User: I have an antibody Fv designed against thioredoxin from Bacillales.

Target: MKKLTLLSEVKDHVETNPVSLLFIKMANCGVCDATLEKTVQLLQSYPEIPAGVVSIEDTPSLAGEWLVFTAPTILLFMEGKEVHRQSRIVVFGELENALHRAKKVSTE

Starting design: VH: EVQLVQSGAEVKKPGESLNISCKASGYTFTSYLIAWVRQLPGKGLEWMGIINPDKSLIRYSPSFQGQVTISADKSISTAYLQWRSLKASDSAVYYCARFNDDLRAFDLWGRGTLVTVSS VL: QSVLTQPPSVSGAPGQRVTISCAGSSSNLGDGDKAYWYQQLPGTAPKLLIYGNDKRHSGVPDRFSGSKSGTSASLAITGLQAEDEADYYCQSFGDYSGGHMVFGTGTKVTVL

The two are predicted to dock like this:
């Protein structure tokens, strides 16, 4: 998963890929780290979906850009538009359904 | 002076529409988010929703989704809170507040708009 | 859905220390979450006191201090003064399903 530190990098990741996942975390957040590990494992089944990780501390302007106030937050984008969001407690079944739908649309 | 200036008190009847405003001055309006917060008489603070006025990107509290409309006009540095049909239970003070993403906090508040809805 | 629970009131004599608790859960004041505190003087708008658990906003006297431990936060007021008589709200960014904010139930501080 690509580490992003500048808002410009985050926007480029979202805007230049047909499908992209953004994982938003905080420092000193065990739940974030555990959730990230599970997300990386799930994404092994979706290698065609680029994924980036960003810390709120590195990029405070995330609040303004996508209204992100809590961590962990997972955003899924299609054609630069948010199509899926989960925060804090991630339901991985729902995330996988969203990833599967996005893969099917993007390959057709 | 850096401030949020809210529109004046309103006395309305149930079923009427209402649009209240929050005008920013002394800072760049499009660089900050604006939230709306309700305070029922004698009660605490309730977040209603938040807008990025530059992108017109809006998030509502689940309790207020579909109950109000939040919007902004960046050409006049003003955010709005709007009802299509007021209820007596909407009687409250409504605050706008600026979100500062460096602090991740509401560092500037309007004085509030008192809305009274009575039959 | 999530609640930040505060005592309805606390009181102290001038010069005393009072503390205000803010009881949360892993869903709103858990690992990585921050607590914020606002003061609302009678008849006025809220005003930011503490951000990021323990940082005083510009102009806030150092007799105000904040802390967070586990899923609870605390605001302490030392050297209590008559002008500290107000309502105090904790706040966090923390409810799943939307990434929104929640205010505590509020605490009235009375100066005896």
């Amino acid at each position: 998963m690509k580490k992003l530190t500048l808002l410009s990098e985050v926007k480029d990741h979202v805007e230049t890929n047909p499908v992209s996942l953004l994982f938003i975390k905080m420092a000193n957040c065990g739940v974030c780290d555990a959730t990230l590990e599970k997300t990386v494992q799930l994404l092994q089944s979706y290698p065609e979906i680029p994924a980036g990780v960003v810390s709120i501390e590195d990029t405070p302007s995330l609040a303004g850009e996508w209204l992100v106030f809590t961590a962990p937050t997972i955003l899924l984008f299609m054609e630069g538009k948010e199509v899926h969001r989960q925060s804090r407690i991630v339901v991985f079944g729902e995330l996988e359904n969203a990833l599967h739908r996005a893969k099917k649309v993007s390959t057709e | 002076e850096v401030q949020l200036v809210q529109s004046g008190a309103e006395v309305k009847k149930p079923g009427e529409s209402l649009n209240i405003s929050c005008k920013a001055s002394g800072y760049t309006f499009t660089s900050y988010l604006i939230a709306w917060v309700r305070q029922l008489p004698g009660k605490g603070l309730e977040w209603m929703g938040i807008i990025n006025p530059d992108k017109s990107l809006i998030r509502y509290s689940p309790s207020f989704q579909g109950q109000v409309t939040i919007s902004a006009d960046k050409s006049i540095s003003t955010a709005y809170l709007q009802w299509r049909s007021l209820k007596a239970s909407d009687s409250a003070v409504y605050y706008c507040a600026r979100f500062n993403d460096d602090l991740r906090a509401f560092d500037l508040w309007g004085r509030g708009t008192l809305v009274t809805v009575s039959s | 859905q999530s609640v930040l629970t505060q005592p309805p009131s606390v009181s102290g004599a001038p010069g005393q220390r009072v503390t205000i608790s803010c009881a949360g859960s892993s869903s709103n004041l858990g690992d990585g979450d921050k607590a914020y505190w606002y003061q609302q003087l009678p008849g006025t708008a809220p005003k930011l006191l503490i951000y990021g658990n323990d940082k005083r906003h510009s102009g806030v006297p150092d007799r105000f201090s904040g802390s967070k431990s586990g899923t609870s936060a605390s605001l302490a007021i030392t050297g209590l003064q008559a002008e500290d008589e107000a309502d105090y709200y904790c706040q966090s960014f923390g409810d799943y399903s939307g990434g929104h904010m929640v205010f505590g139930t509020g605490t009235k501080v009375t100066v005896l």

How does it sit on the target?

Model: It gathers around target Phe69. Every structure and binding effect here is computed, and none is measured. Antibody residues carry HC or LC for the heavy or light chain, numbered sequentially along each chain.

HC Leu33, HC Ile50, HC Phe99 and LC Phe93 all rest against that target ring. HC Leu57 covers target Trp66 and Leu67, while salt bridges join HC Lys55 to target Glu65 and LC Asp33 to target Arg88.

User: I only have budget for candidates that improve binding. Does HC R104V + LC D31H qualify?

Model: It doesn't; predicted binding goes down. In CDR-H3, HC Arg104 lies against target Ile56 and hydrogen-bonds to the backbone of target Phe69, whereas valine finds no lasting contact. In CDR-L1, LC Asp31 bonds to the target backbone at Gly30 and Val31, and histidine bonds at Asn28 instead. Either loss could matter, so the starting design remains the running best.

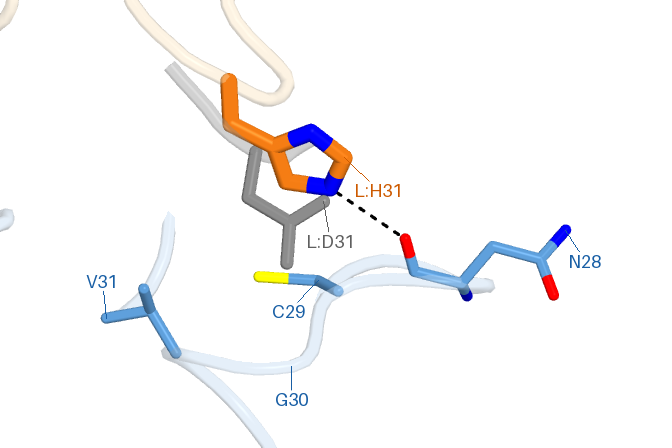
LC D31H beside target Asn28 through Val31, with the old side chain gray, the new one orange and target residues blue. Throughout, dashed lines are the polar contacts of just the one model drawn; a bond that most other predictions lack is treated as absent in the text.

User: How's binding affected by HC F99T + HC R104G?

Model: Very negatively, in the prediction. The candidate has no reliable placement, so its contacts can't be read. Removing the HC Phe99 ring from target Ala63 and Phe69, along with the arginine side chain, probably leaves CDR-H3 too little to grip with.

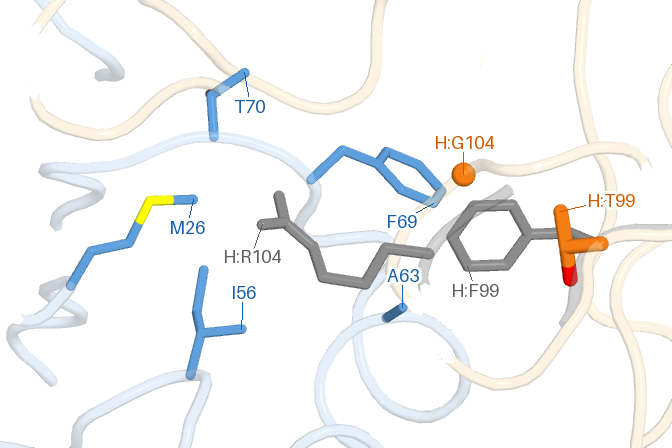
HC F99T + HC R104G overlaid on the earlier pose, near target Ile56, Ala63 and Phe69.

User: Does HC R59W + LC G99W lose or gain affinity relative to the running best?

Model: It loses a great deal of predicted affinity. In CDR-H2, HC Arg59 sits against the like-charged target Arg85, and tryptophan settles on target Leu67 instead. In CDR-L3, LC Gly99 grazes target Phe69 and Thr70, while its replacement only grazes Leu67. These contacts don't explain the drop, though the loop may need glycine's small size or flexibility.

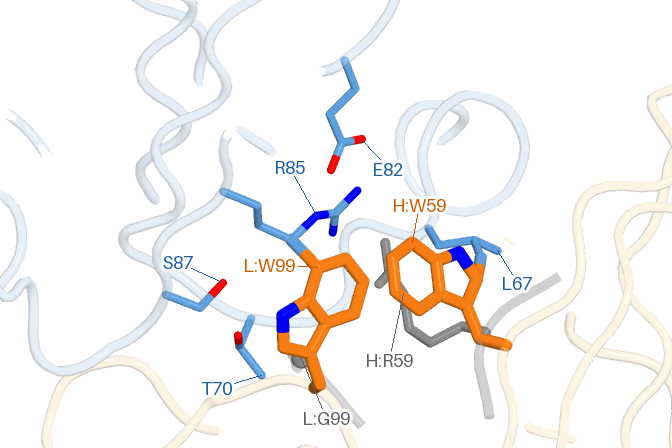
HC R59W + LC G99W near target Leu67, Thr70 and Arg85.

User: Is HC F99S + LC F93D predicted to improve on the running best?

Model: No, it's a large step backward. Two rings that meet target Phe69, one from each CDR3, give way to small polar groups, and the binding position becomes uncertain. Serine and aspartate are presumably poor partners for that nonpolar side chain.

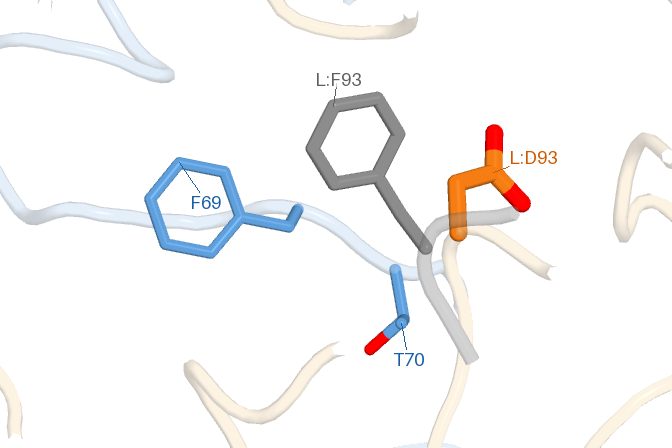
LC F93D with target Phe69 and Thr70.

User: Does HC F99L + LC F93L earn a place in my budget?

Model: It doesn't; computed binding falls sharply. Both leucines still touch target Phe69, but HC Ile50 loses that contact and HC Leu57 leaves target Trp66, although LC Gly32 gains hydrogen bonds. Hydrophobicity alone seems insufficient, and at least one position may need a broad, flat ring.

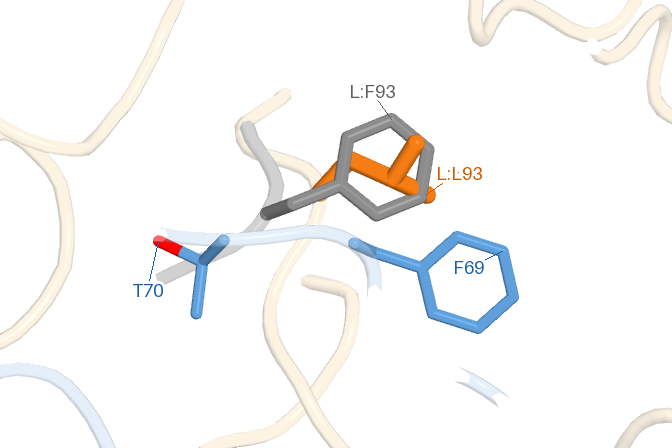
LC F93L beside target Phe69 and Thr70.

User: What does HC K55R + HC R59L do to binding?

Model: Very little, as modelled. In CDR-H2, HC Arg55 preserves lysine's salt bridge to target Glu65 and adds a bond to its backbone. HC Leu59 trades the like-charge contact with target Arg85 for nonpolar contact with Leu67 and Phe69. The chemistry looks attractive but brings no net gain, so neither substitution is kept.

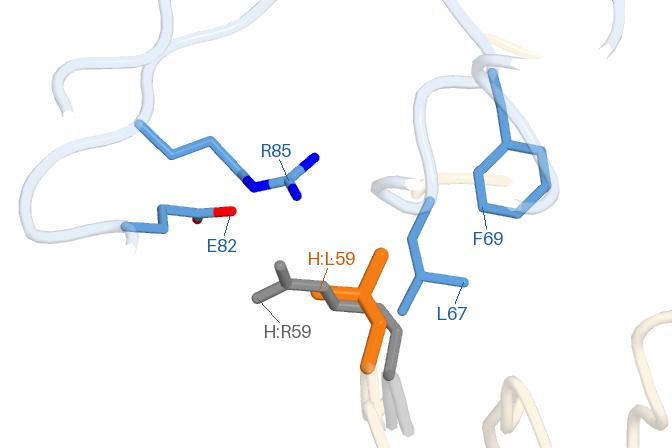
HC R59L among target Leu67, Phe69, Glu82 and Arg85.

User: Is affinity gained or lost with HC F99D + LC D33S?

Model: Lost, by a wide predicted margin. HC Asp99 scarcely reaches target Phe69, where phenylalanine fits closely, and LC Ser33 gives up the CDR-L1 salt bridge to target Arg88. A nonpolar contact and a charge pair go together, so their costs can't be separated.

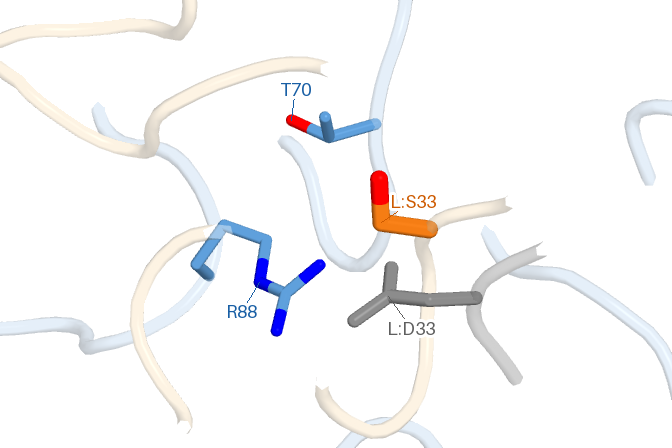
LC D33S near target Thr70 and Arg88.

User: Would HC F99Y + LC F93Y be an improvement on the running best?

Model: Yes, a predicted improvement, and it becomes the running best. Both tyrosines keep an aromatic ring against target Phe69, though HC Tyr99 no longer rests on target Ala63. No new hydrogen bond appears for either hydroxyl, so the contacts leave the gain unexplained, and neither substitution can take sole credit.

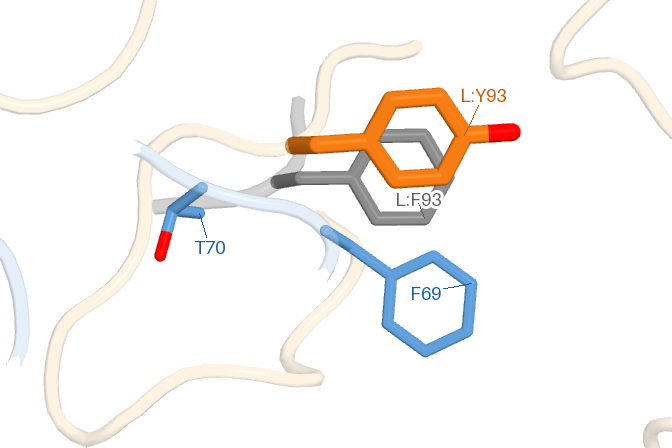
LC F93Y next to target Phe69 and Thr70.

User: If I pay only for better binding, does HC L33D + LC Y93L qualify?

Model: It doesn't; expected binding drops steeply, and no dependable pose emerges. In CDR-H1, HC Leu33 touches target Gly64, Leu67 and Phe69. Aspartate would put a charge into that largely nonpolar patch while LC Leu93 removes a ring from it, and both plausibly hurt.

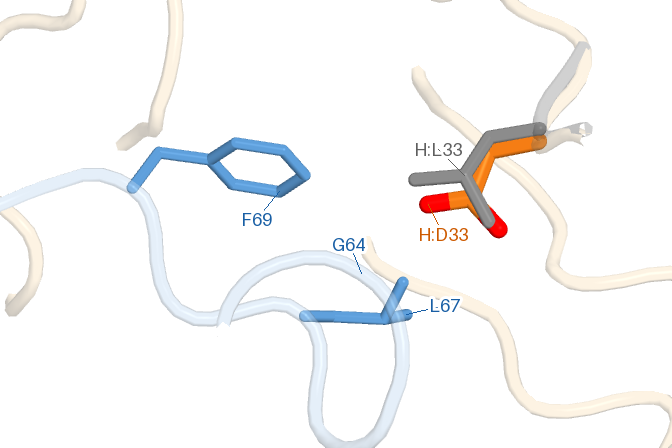
HC L33D overlaid on the earlier pose, with target Gly64, Leu67 and Phe69.

User: How does binding respond to HC D101I + LC H100V?

Model: Positively, by prediction, and both substitutions join the running best. In CDR-H3, HC Asp101 meets target Pro60 and Ser61; isoleucine meets just Pro60, whose nonpolar ring may suit it better. In CDR-L3, LC His100 only brushes target Thr70, while valine nestles against both Phe69 and Thr70.

Nearby, the LC Gly94 backbone gains a hydrogen bond to target Thr70, LC Tyr96 gains one to the target Phe69 backbone, and LC Asp95 reaches target Arg88. The pair appears to seat CDR-L3 more closely, although HC Leu33 loses target Leu67.

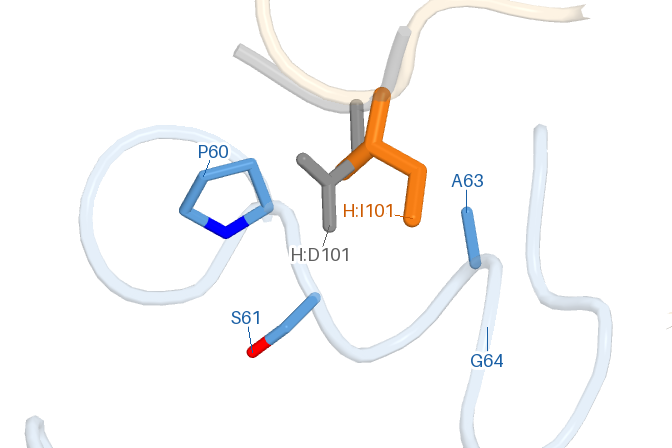
HC D101I near target Pro60, Ser61, Ala63 and Gly64.

User: Does HC R59M + LC G32T gain or lose affinity?

Model: It loses modelled affinity. HC Met59 contacts target Leu67 in place of Arg85. In CDR-L1, LC Gly32 shares a backbone-to-backbone hydrogen bond with target Asn28, which threonine exchanges for contact with Met26 and Cys29. LC Tyr96 also loses a bond to target Arg85, and HC Arg104 leaves target Ile56. The new packing apparently fails to repay those losses.

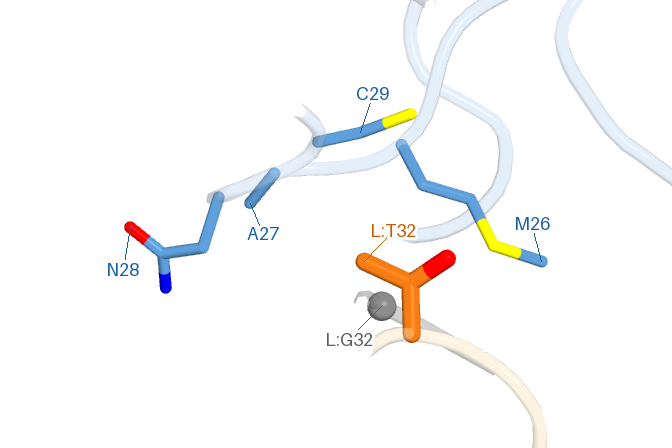
LC G32T beside target Met26 through Cys29.

User: Is HC R59K + LC D95Y expected to beat the running best?

Model: No, it's expected to fall far behind. HC Lys59 keeps the charge but leaves target Arg85 and only skims Leu67. LC Tyr95 retains aspartate's contact with target Arg88 and adds Ser87, yet its neighbours LC Gly94 and LC Tyr96 lose their bonds to target Thr70 and Phe69. The bulkier residue may unseat CDR-L3, though the lysine could contribute.

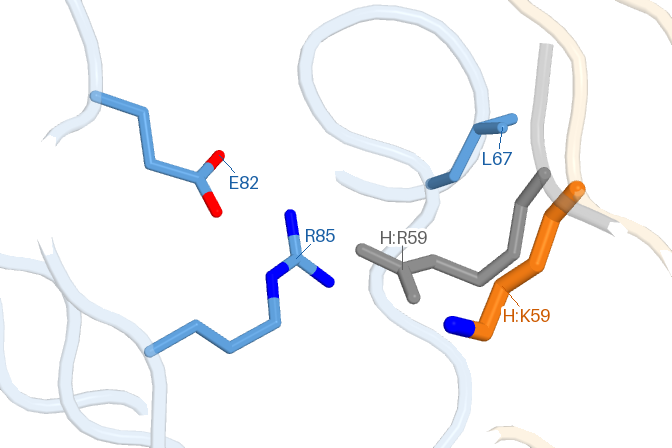
HC R59K with target Leu67, Glu82 and Arg85.

User: Does HC L33N + HC I101G make the cut for my budget?

Model: It doesn't; predicted binding is much weaker. HC Asn33 stays against target Gly64 and bonds to its backbone, but lacks leucine's contact with Phe69. HC Gly101 hardly reaches target Pro60, which isoleucine covers. Hydrogen bonds are gained in CDR-H2 and lost in the light chain. The new polar contacts seem a poor exchange for nonpolar coverage.

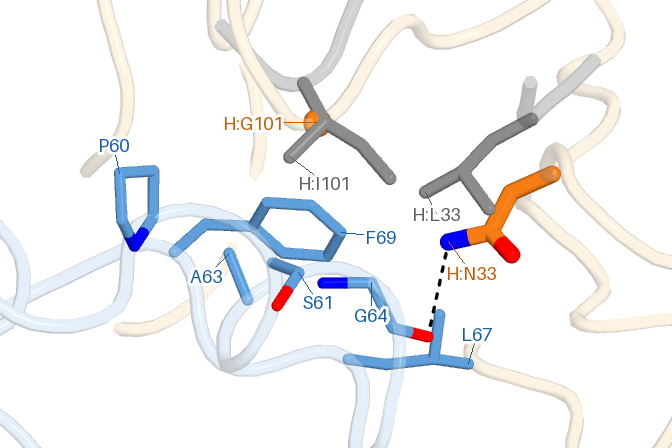
HC L33N + HC I101G near target Pro60, Gly64 and Phe69.

User: How's binding affected by HC I58L + LC Y93I?

Model: Negatively, with a large computed drop. In CDR-H2, HC residue 58 only brushes target Leu67 either way. LC Ile93 touches target Thr70 as well as Phe69, but HC Arg104 and LC Gly94 lose their hydrogen bonds to that target loop. The missing tyrosine ring is the likelier cause, though it isn't tested alone.

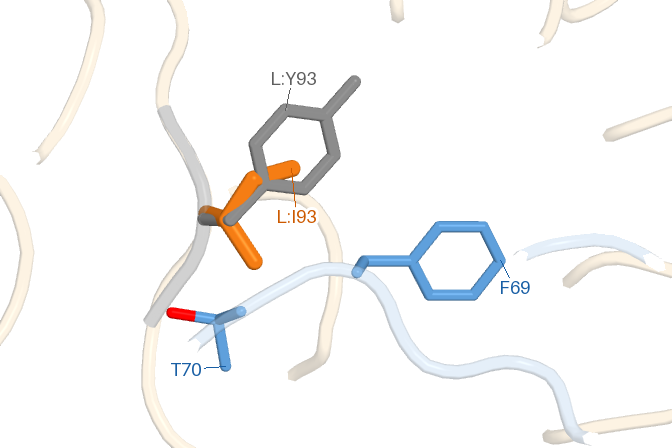
LC Y93I alongside target Phe69 and Thr70.

User: Relative to the running best, does HC K55H + HC I58Y lose or gain affinity?

Model: Neither, in the prediction, so the running best stands. HC His55 gives up lysine's salt bridge and sits only loosely by target Gly64 and Glu65. HC Tyr58, like isoleucine, hardly meets target Leu67. This edge seems tolerant, unless the two effects cancel.

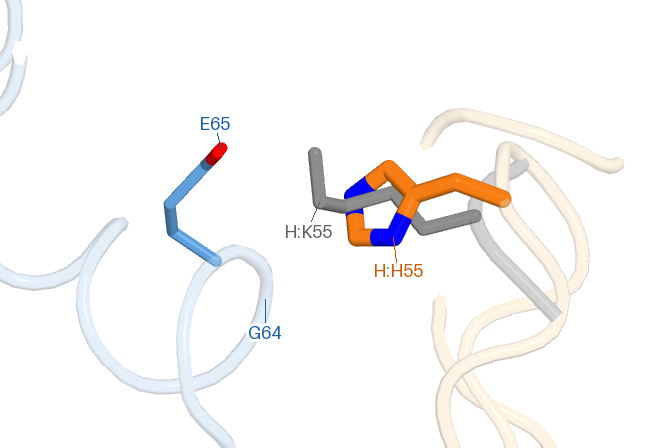
HC K55H near target Gly64 and Glu65.

User: Which design comes out best overall?

Model: The one carrying HC F99Y + HC D101I + LC F93Y + LC H100V. It is predicted to bind far better than the start, with a confidently modelled interface.

Final design: VH: EVQLVQSGAEVKKPGESLNISCKASGYTFTSYLIAWVRQLPGKGLEWMGIINPDKSLIRYSPSFQGQVTISADKSISTAYLQWRSLKASDSAVYYCARYNIDLRAFDLWGRGTLVTVSS VL: QSVLTQPPSVSGAPGQRVTISCAGSSSNLGDGDKAYWYQQLPGTAPKLLIYGNDKRHSGVPDRFSGSKSGTSASLAITGLQAEDEADYYCQSYGDYSGGVMVFGTGTKVTVL

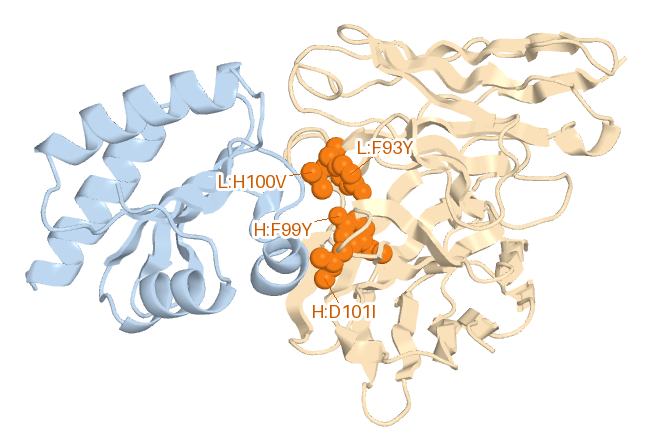
The whole final complex, with the target pale blue, the antibody pale orange and side chains that differ from the start as orange spheres.

User: What does this target want from a binder?

Model: The predictions favor an aromatic and nonpolar enclosure for target Phe69: tyrosines at HC 99 and LC 93, supported by HC Leu33, HC Ile50 and LC Val100, with HC Ile101 on target Pro60. Around it, they favor keeping hydrogen bonds from HC Arg104, LC Gly94 and LC Tyr96 to the target's Phe69 and Thr70 loop, plus the LC Asp33 salt bridge to target Arg88. Substitutions come in pairs throughout, so each position's preference is an inference.

HC 55 looks tolerant, and no candidate replacing HC Arg59 comes out ahead, despite its like-charged neighbour. The predictions argue against giving up the rings at HC 99 and LC 93, even for other hydrophobic groups, and against polar residues at HC 33, shortening HC Arg104, or adding bulk at LC Gly32, LC Asp95 or LC Gly99.